# A minibinder against a ribonuclease P protein

The starting design is a 63-residue minibinder with four strands and a helix, set against the ribonuclease P protein component from Flavihumibacter, possibly a single domain of it. All structures and effects described here are computed predictions, not measurements.

Target: MINSLRKSERLKHRKKIDELFKNGKSFTIHPLRIYYKVEMLGPVLTTQPGNANVLEQKSGILTGVGVSKRHFRKAVDRIRIKRLLRESYRTQKHGLTGLVDSLQIRVDLFLIYTGRELPGLDICEKATGQSLEKLQRLLSEKP

Starting binder: DDEGPMGFKFFKKEDDDGNAHYFIILFDGDKVDIYTSIAPISDEDAQSDFMAKFMKEVFDYNF

Predicted complex (target, then binder):
């Protein structure tokens, strides 16, 4: 299996993005800005016979990444940075995923690279790791 | 930290004429830019359209 984020783990729903930036929280661990929002699981809906209308929410994390077009005008650079961020998240997400599953919550997460210099993988891994550790602490202290 | 971190905040305000005003304040070091849009409160897609356009144009994020 390739170490990439699965499409089902990506934060792509426009309404979720709206809520994340309207009602979510944020912090900075240079060179990243992190936006996150916790959603409590809703009740499991049952179906009436003959209806196709059941959505069962599961715990988990949806993650998006962004790169400032103001800082990086070349698309190739932005694609590279996004790839580094996704890789950094994917390899370090397991502690946060475990916590989220244990708490039975959903988390929408958006990582923005705000630096002005092209990063290497080591910088992305360090900042992503520190950000995920901070988020785990915040979620453990305030369910 | 005051090294000029980049970020943004979203705001919505409804006026007395039945319109919603949407604002995004983008801060980038010492620079501050404001993005705005206005639409009727009844326009259920206006907020998400505004946000999607901002995210695509500023942070290269596509839905």
């Amino acid at each position: 299996m390739i170490n990439s984020l699965r499409k089902s783990e990506r934060l792509k729903h426009r309404k979720k993005i709206d809520e994340l930036f309207k009602n979510g929280k944020s912090f900075t661990i240079h060179p990243l800005r992190i936006y996150y929002k916790v959603e409590m699981l809703g009740p499991v809906l049952t179906t009436q016979p003959g209806n196709a209308n059941v959505l069962e929410q599961k715990s988990g994390i949806l993650t998006g990444v962004g790169v400032s077009k103001r800082h990086f005008r070349k698309a190739v650079d932005r694609i590279r940075i996004k790839r580094l961020l996704r890789e950094s998240y994917r390899t370090q997400k397991h502690g946060l995923t475990g916590l989220v599953d244990s708490l039975q919550i959903r988390v929408d997460l958006f990582l923005i690279y705000t630096g002005r210099e092209l990063p290497g993988l080591d910088i992305c891994e360090k900042a992503t790791g520190q950000s995920l550790e901070k988020l785990q602490r915040l979620l453990s202290e305030k369910p | 930290d005051d090294e000029g971190p980049m970020g943004f905040k979203f705001f919505k305000k409804e006026d007395d004429d039945g319109n919603a005003h949407y604002f995004i304040i983008l801060f980038d070091g010492d620079k501050v830019d404001i993005y705005t849009s206005i639409a009727p409160i009844s326009d259920e897609d206006a907020q998400s359209d505004f946000m999607a356009k901002f995210m695509k144009e500023v942070f290269d994020y596509n839905f």

The binder's Phe8, Met51 and Met55 gather around the target's Phe21, while its fourth strand runs alongside the target strand bearing Val67. Around this centre, binder Asp28, Asp33, Asp49 and Asp60 form salt bridges with target Arg116, Arg70, Arg14 and the Arg78/Lys82 pair, respectively. Each mutant is built on the incumbent, the best design so far, and compared with it.

## Around the target's Lys69 and Arg70

The Pro5→Leu/Glu57→Tyr mutant comes out behind the starting design in the prediction. Binder Pro5, in the N-terminal loop, only grazes target Thr28, and leucine finds no lasting partner. On the binder's helix, tyrosine brushes target Lys69 as lightly as glutamate did. Binder Asp28 even gains a salt bridge to target Arg70, so the contacts do not explain the setback.

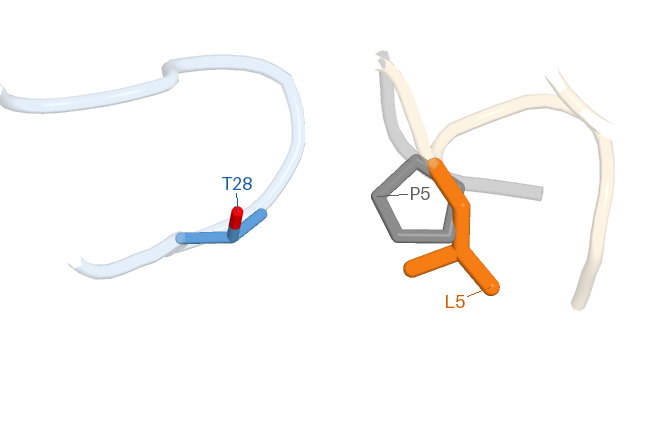
Pro5→Leu near target Thr28, with the old side chain gray, the new one orange and target residues blue. In every panel, a dashed line is a polar contact in that particular model; the text follows the consensus of the predictions, so the two can differ.

With Asp33→Glu/Val58→Asn, the prediction puts the mutant ahead, and it becomes the incumbent. Both positions keep their roles: binder Glu33, on the third strand, still pairs with target Arg70, and Asn58, at the end of the helix, retains the backbone hydrogen bond to target Lys69. Nearby, binder Asp28 gains a salt bridge to target Arg70, binder Lys56 bonds to target Lys69, and the backbone link to target Val67 passes from binder Phe59 to Asp60. The polar network may fit better, though neither mutation can be credited alone.

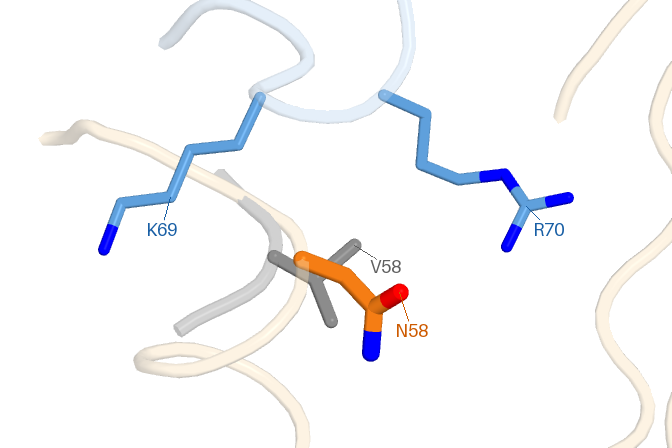
Val58→Asn beside target Lys69 and Arg70.

## The binder's second strand and C-terminus

Leu26→Val/Phe63→Asn falls far behind in the prediction. On the binder's second strand, valine scarcely reaches target Arg70, which leucine leaned against. The binder's terminal Phe63 had nestled among the target's His13, Ile17, Leu62, Thr63, Gly64 and Phe110, whereas asparagine leaves that site and only skims target Lys82 and Arg86. Emptying a largely nonpolar pocket is the likelier cost, although the two changes are not separated.

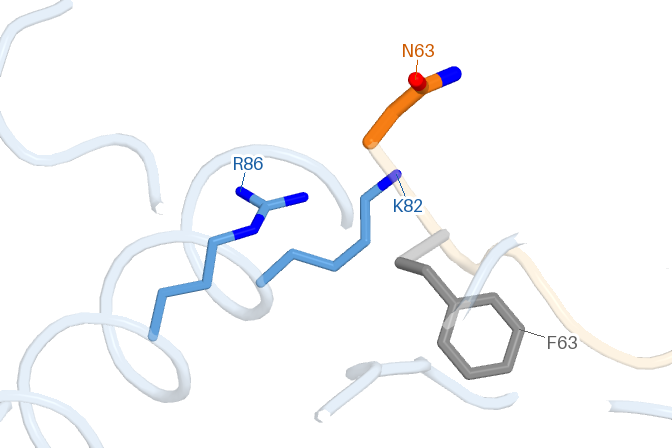
Phe63→Asn with target Lys82 and Arg86, the old binder superposed on the new pose.

Phe27→Trp comes out ahead and is carried forward. Both rings rest against target Arg33 from the binder's second strand, but the broader, electron-rich indole is plausibly a better partner for arginine's flat, cationic head. The backbone of binder Glu3 also picks up a hydrogen bond to that arginine.

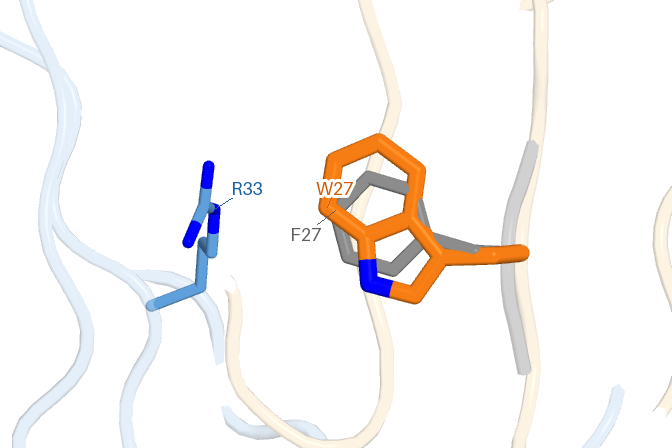
Phe27→Trp against target Arg33.

## The patch around the target's Phe21

Met51→Ile moves ahead in the prediction and joins the incumbent. From the binder's helix, methionine lay against target Phe21, while isoleucine also meets target Asp18 and Lys22. Binder Phe10 and Tyr61 now reach target Phe21, and binder Tyr22 settles against target Lys22, though Tyr61 leaves target Ile17. The compact, branched side chain seems to let its neighbours close around the target helix.

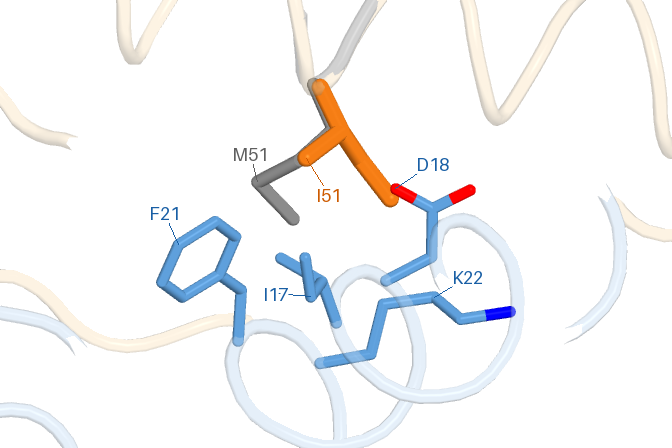
Met51→Ile among target Ile17, Asp18, Phe21 and Lys22.

## The binder's outer strands and helix

The prediction places Phe8→Asn/Asn62→Val far behind. On the binder's first strand, Asn8 still touches target Phe21 and Tyr35 and hydrogen-bonds to the latter, but offers much less nonpolar surface than a ring. On the fourth strand, Val62 keeps the backbone pairing with target Val65 but loses asparagine's hydrogen bonds to target Lys82 and Arg86. Either could hurt, since a polar group enters a greasy site while another leaves a charged one.

Binder Asp2 also loses its hydrogen bonds to target Thr28, far from both mutations and for no evident reason.

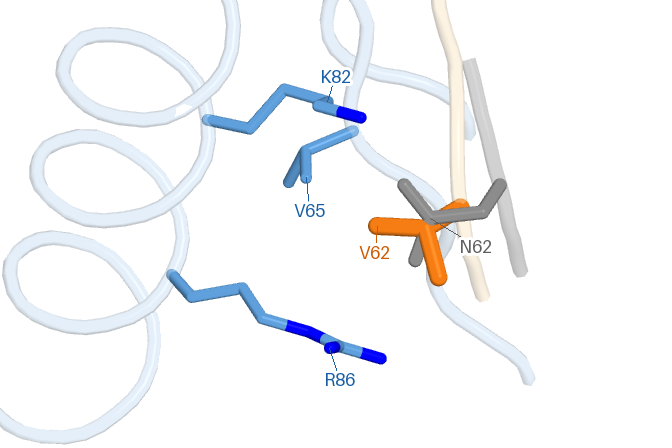
Asn62→Val with target Val65, Lys82 and Arg86.

Lys31→Gly/Ser48→Ala also finishes far behind the incumbent. Lys31, on the binder's third strand, made only glancing contact with target Arg70, and glycine makes no persistent one. Ser48, on the binder's helix, hydrogen-bonded to target Arg14 and Asp18, which alanine, lacking the hydroxyl, hardly meets. Binder Ile51 and Tyr61 also come off target Phe21. The serine may position the helix, but glycine could equally be loosening the binder's sheet.

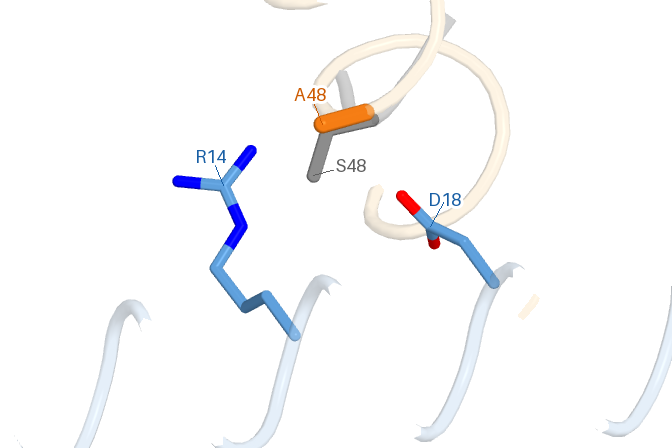
Ser48→Ala facing target Arg14 and Asp18.

Phe59→Tyr comes out behind in the prediction. Either ring, on the binder's fourth strand, sits against target Ser68 and Ile112, and the added hydroxyl finds no hydrogen bond with the target. Partly burying an unpaired polar group could be the cost. The distant link between binder Asp2 and target Thr28 disappears here too.

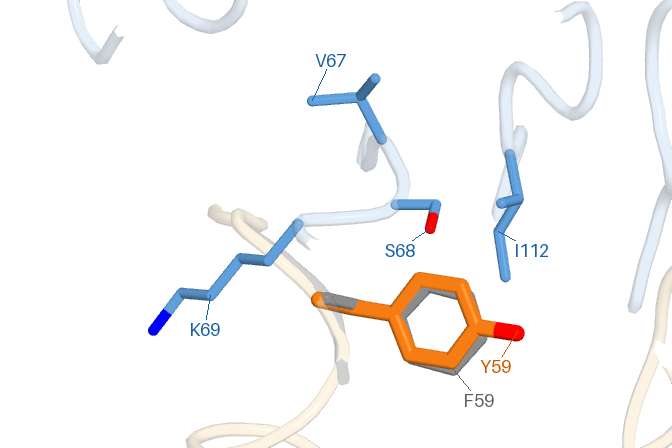
Phe59→Tyr with target Val67, Ser68, Lys69 and Ile112.

Asp1→Asn/Tyr22→Lys trails by a wide margin in the prediction. Binder Asp1 only brushed target Ser26, and asparagine has no stable contact. On the binder's second strand, Tyr22 lay against the target's Lys22. The replacing lysine gains a salt bridge to target Asp18 but sits close to that target lysine's positive charge. Repulsion and the loss of the ring may outweigh the new ion pair, with the terminal mutation's share unknown.

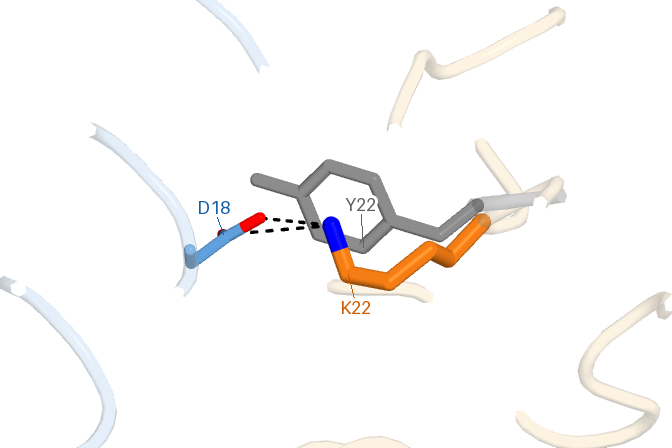
Tyr22→Lys near target Asp18, with the old binder overlaid on the new pose.

## Along the target's Val65 strand

Asn62→Leu leaves the design behind the incumbent. The binder's backbone still pairs with target Val65, and leucine lies against that residue and target Lys82 and Arg86, but the hydrogen bonds to those two basic residues are gone. Valine lost the same bonds, and here the position changes alone, which suggests that polar bonding serves it better than added nonpolar contact.

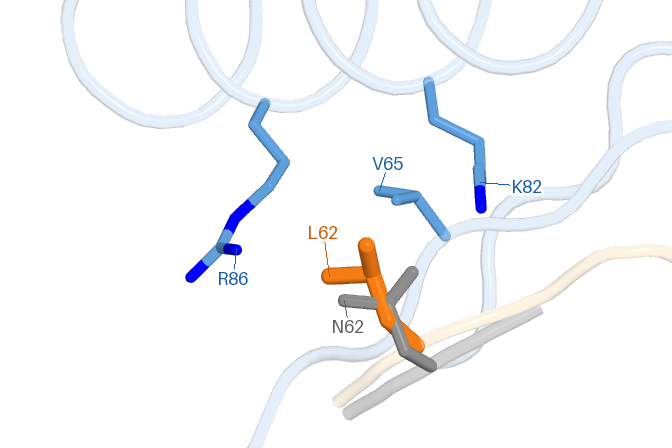
Asn62→Leu beside target Val65, Lys82 and Arg86.

For Phe8→Gln/Tyr61→Trp, the predicted result is far behind. Binder Gln8 stays against target Phe21 and Tyr35 but loses the backbone hydrogen bond to the tyrosine. On the binder's fourth strand, Trp61 keeps target Phe110 while exchanging target Phe21 for Ile17. Both mutations plausibly disturb the aromatic centre. A polar residue at binder position 8 again accompanies a large drop, though again with a second mutation present.

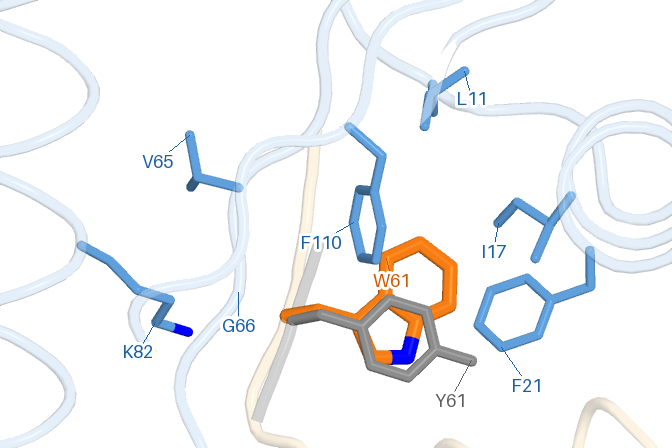
Tyr61→Trp amid target Ile17, Phe21, Val65, Lys82 and Phe110.

Phe8→Trp/Phe63→Trp lands behind in the prediction. Binder Trp8 keeps the phenylalanine's contacts and extends to target Phe110 and Ile112. At the binder's C-terminus, Trp63 retains target Ile17, Leu62, Gly64 and Phe110 but gives up Leu20, Phe21 and Thr63, which Phe63 reaches in the incumbent. The terminal pocket may suit the smaller ring, or Trp8 may crowd the centre; this pair cannot tell us which.

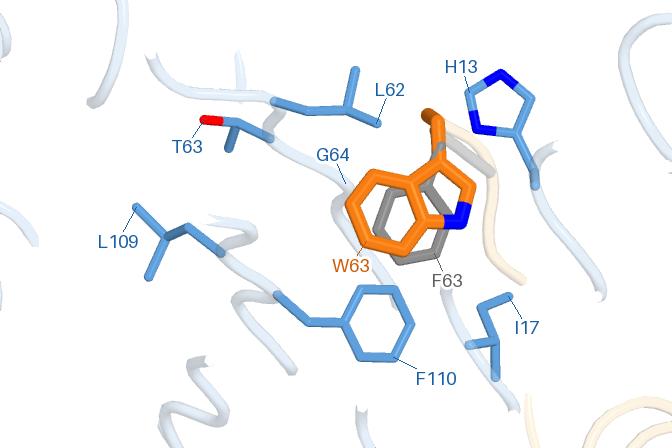
Phe63→Trp with target His13, Ile17, Leu62, Thr63, Gly64 and Phe110.

## From the target's Phe110 to its Arg70 loop

Met55→Ile comes out far behind. From the binder's helix, methionine spans target Phe21 and Phe110, whereas isoleucine reaches only Phe21, and binder Phe10 slips off that ring. The substitution that helped one helical turn earlier is costly here, probably because this site needs methionine's length and flexibility.

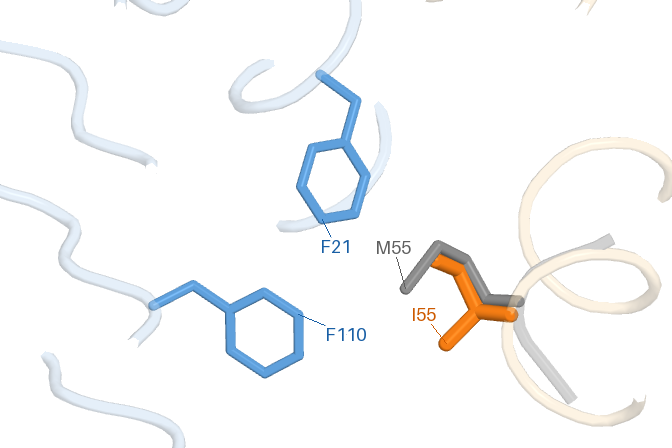
Met55→Ile with target Phe21 and Phe110.

The prediction sets Asp28→Leu/Met55→Phe far behind as well. Asp28, on the binder's second strand, formed salt bridges with target Arg70 and Arg116 and a hydrogen bond with His71; leucine merely rests against Arg70. Binder Phe55 keeps target Phe21 and Phe110 and adds Ile17. Removing the charge from so basic a site is the more obvious explanation, but a rigid ring at binder position 55 may also fit poorly.

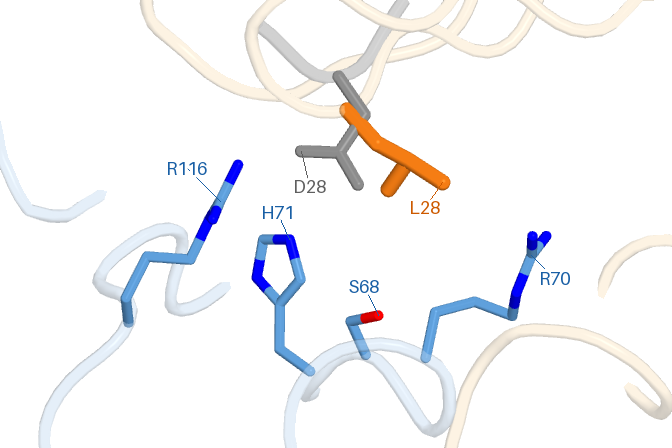
Asp28→Leu among target Ser68, Arg70, His71 and Arg116.

Met6→Lys drops far behind the incumbent. On the binder's first strand, methionine tucks against target Ser68, Arg70 and Thr114. Lysine keeps Thr114 but trades the other two for His71, and binder Asp28 loses its salt bridge to target Arg70. New hydrogen bonds to that arginine from binder Tyr35 and Asn58 apparently do not compensate for putting a positive charge into an already basic region.

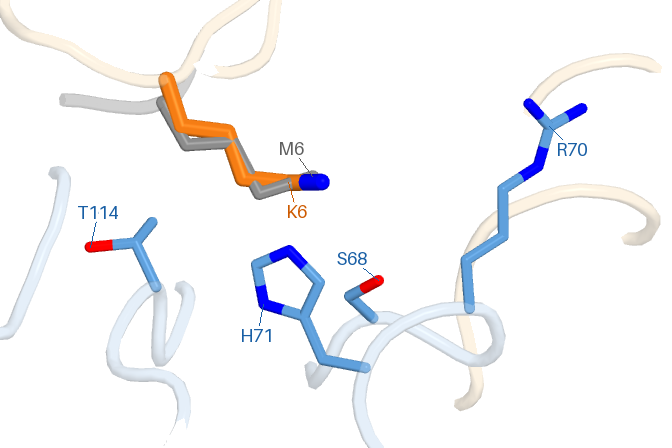
Met6→Lys with target Ser68, Arg70, His71 and Thr114.

## The binder's N-terminus and the target's Arg14

Asp1→Gln/Asp49→Met comes out behind in the prediction. Binder Gln1 loses the aspartate's faint contact with target Ser26. On the binder's helix, Asp49 formed a salt bridge with target Arg14, and methionine finds nothing to hold. That lost ion pair is a reasonable suspect, although both mutations remove negative charge facing a basic target.

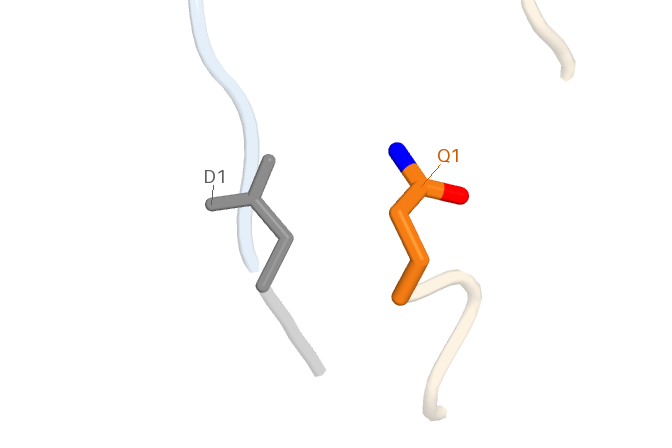
Asp1→Gln, with the old binder superposed on the new pose and no target residue near enough to draw.

## What the target asks of a binder

The best design carries Phe27→Trp/Asp33→Glu/Met51→Ile/Val58→Asn. It comes out far ahead of the start in the prediction, with a confidently modelled interface.

Final binder: DDEGPMGFKFFKKEDDDGNAHYFIILWDGDKVEIYTSIAPISDEDAQSDFIAKFMKENFDYNF

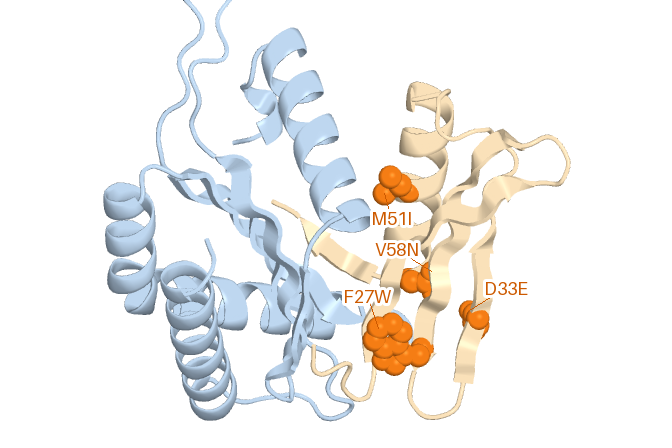
The whole final complex, target pale blue and binder pale orange, with side chains that differ from the start as orange spheres.

The predictions favor a closely fitted nonpolar centre over target Phe21, Phe110 and Ile112. On the binder, that means compact isoleucine at 51, long and flexible methionine at 55, and phenylalanine rather than tyrosine at 59. Phe8, Tyr61 and Phe63 complete the centre, though their replacements were tested only in pairs. At the edges, flat rings suit the target's basic side chains, with binder Trp27 against target Arg33 and, less certainly, binder Tyr22 against target Lys22.

Around the centre, the predictions favor acidic and hydrogen-bonding groups. Binder Asp28 and Glu33 face the target's Arg70 region, binder Ser48 and Asp49 face target Arg14, and binder Asp60 and Asn62 face target Lys82 while their backbones pair with the target strand. Binder Met6 fits beside target Arg70 without adding charge, and binder Asn58 keeps a backbone bond to target Lys69.

The changes to avoid, on these predictions, are positive charge beside the target's basic residues, nonpolar replacements for the polar groups that bond to them, and polar or bulkier substitutes for the central rings.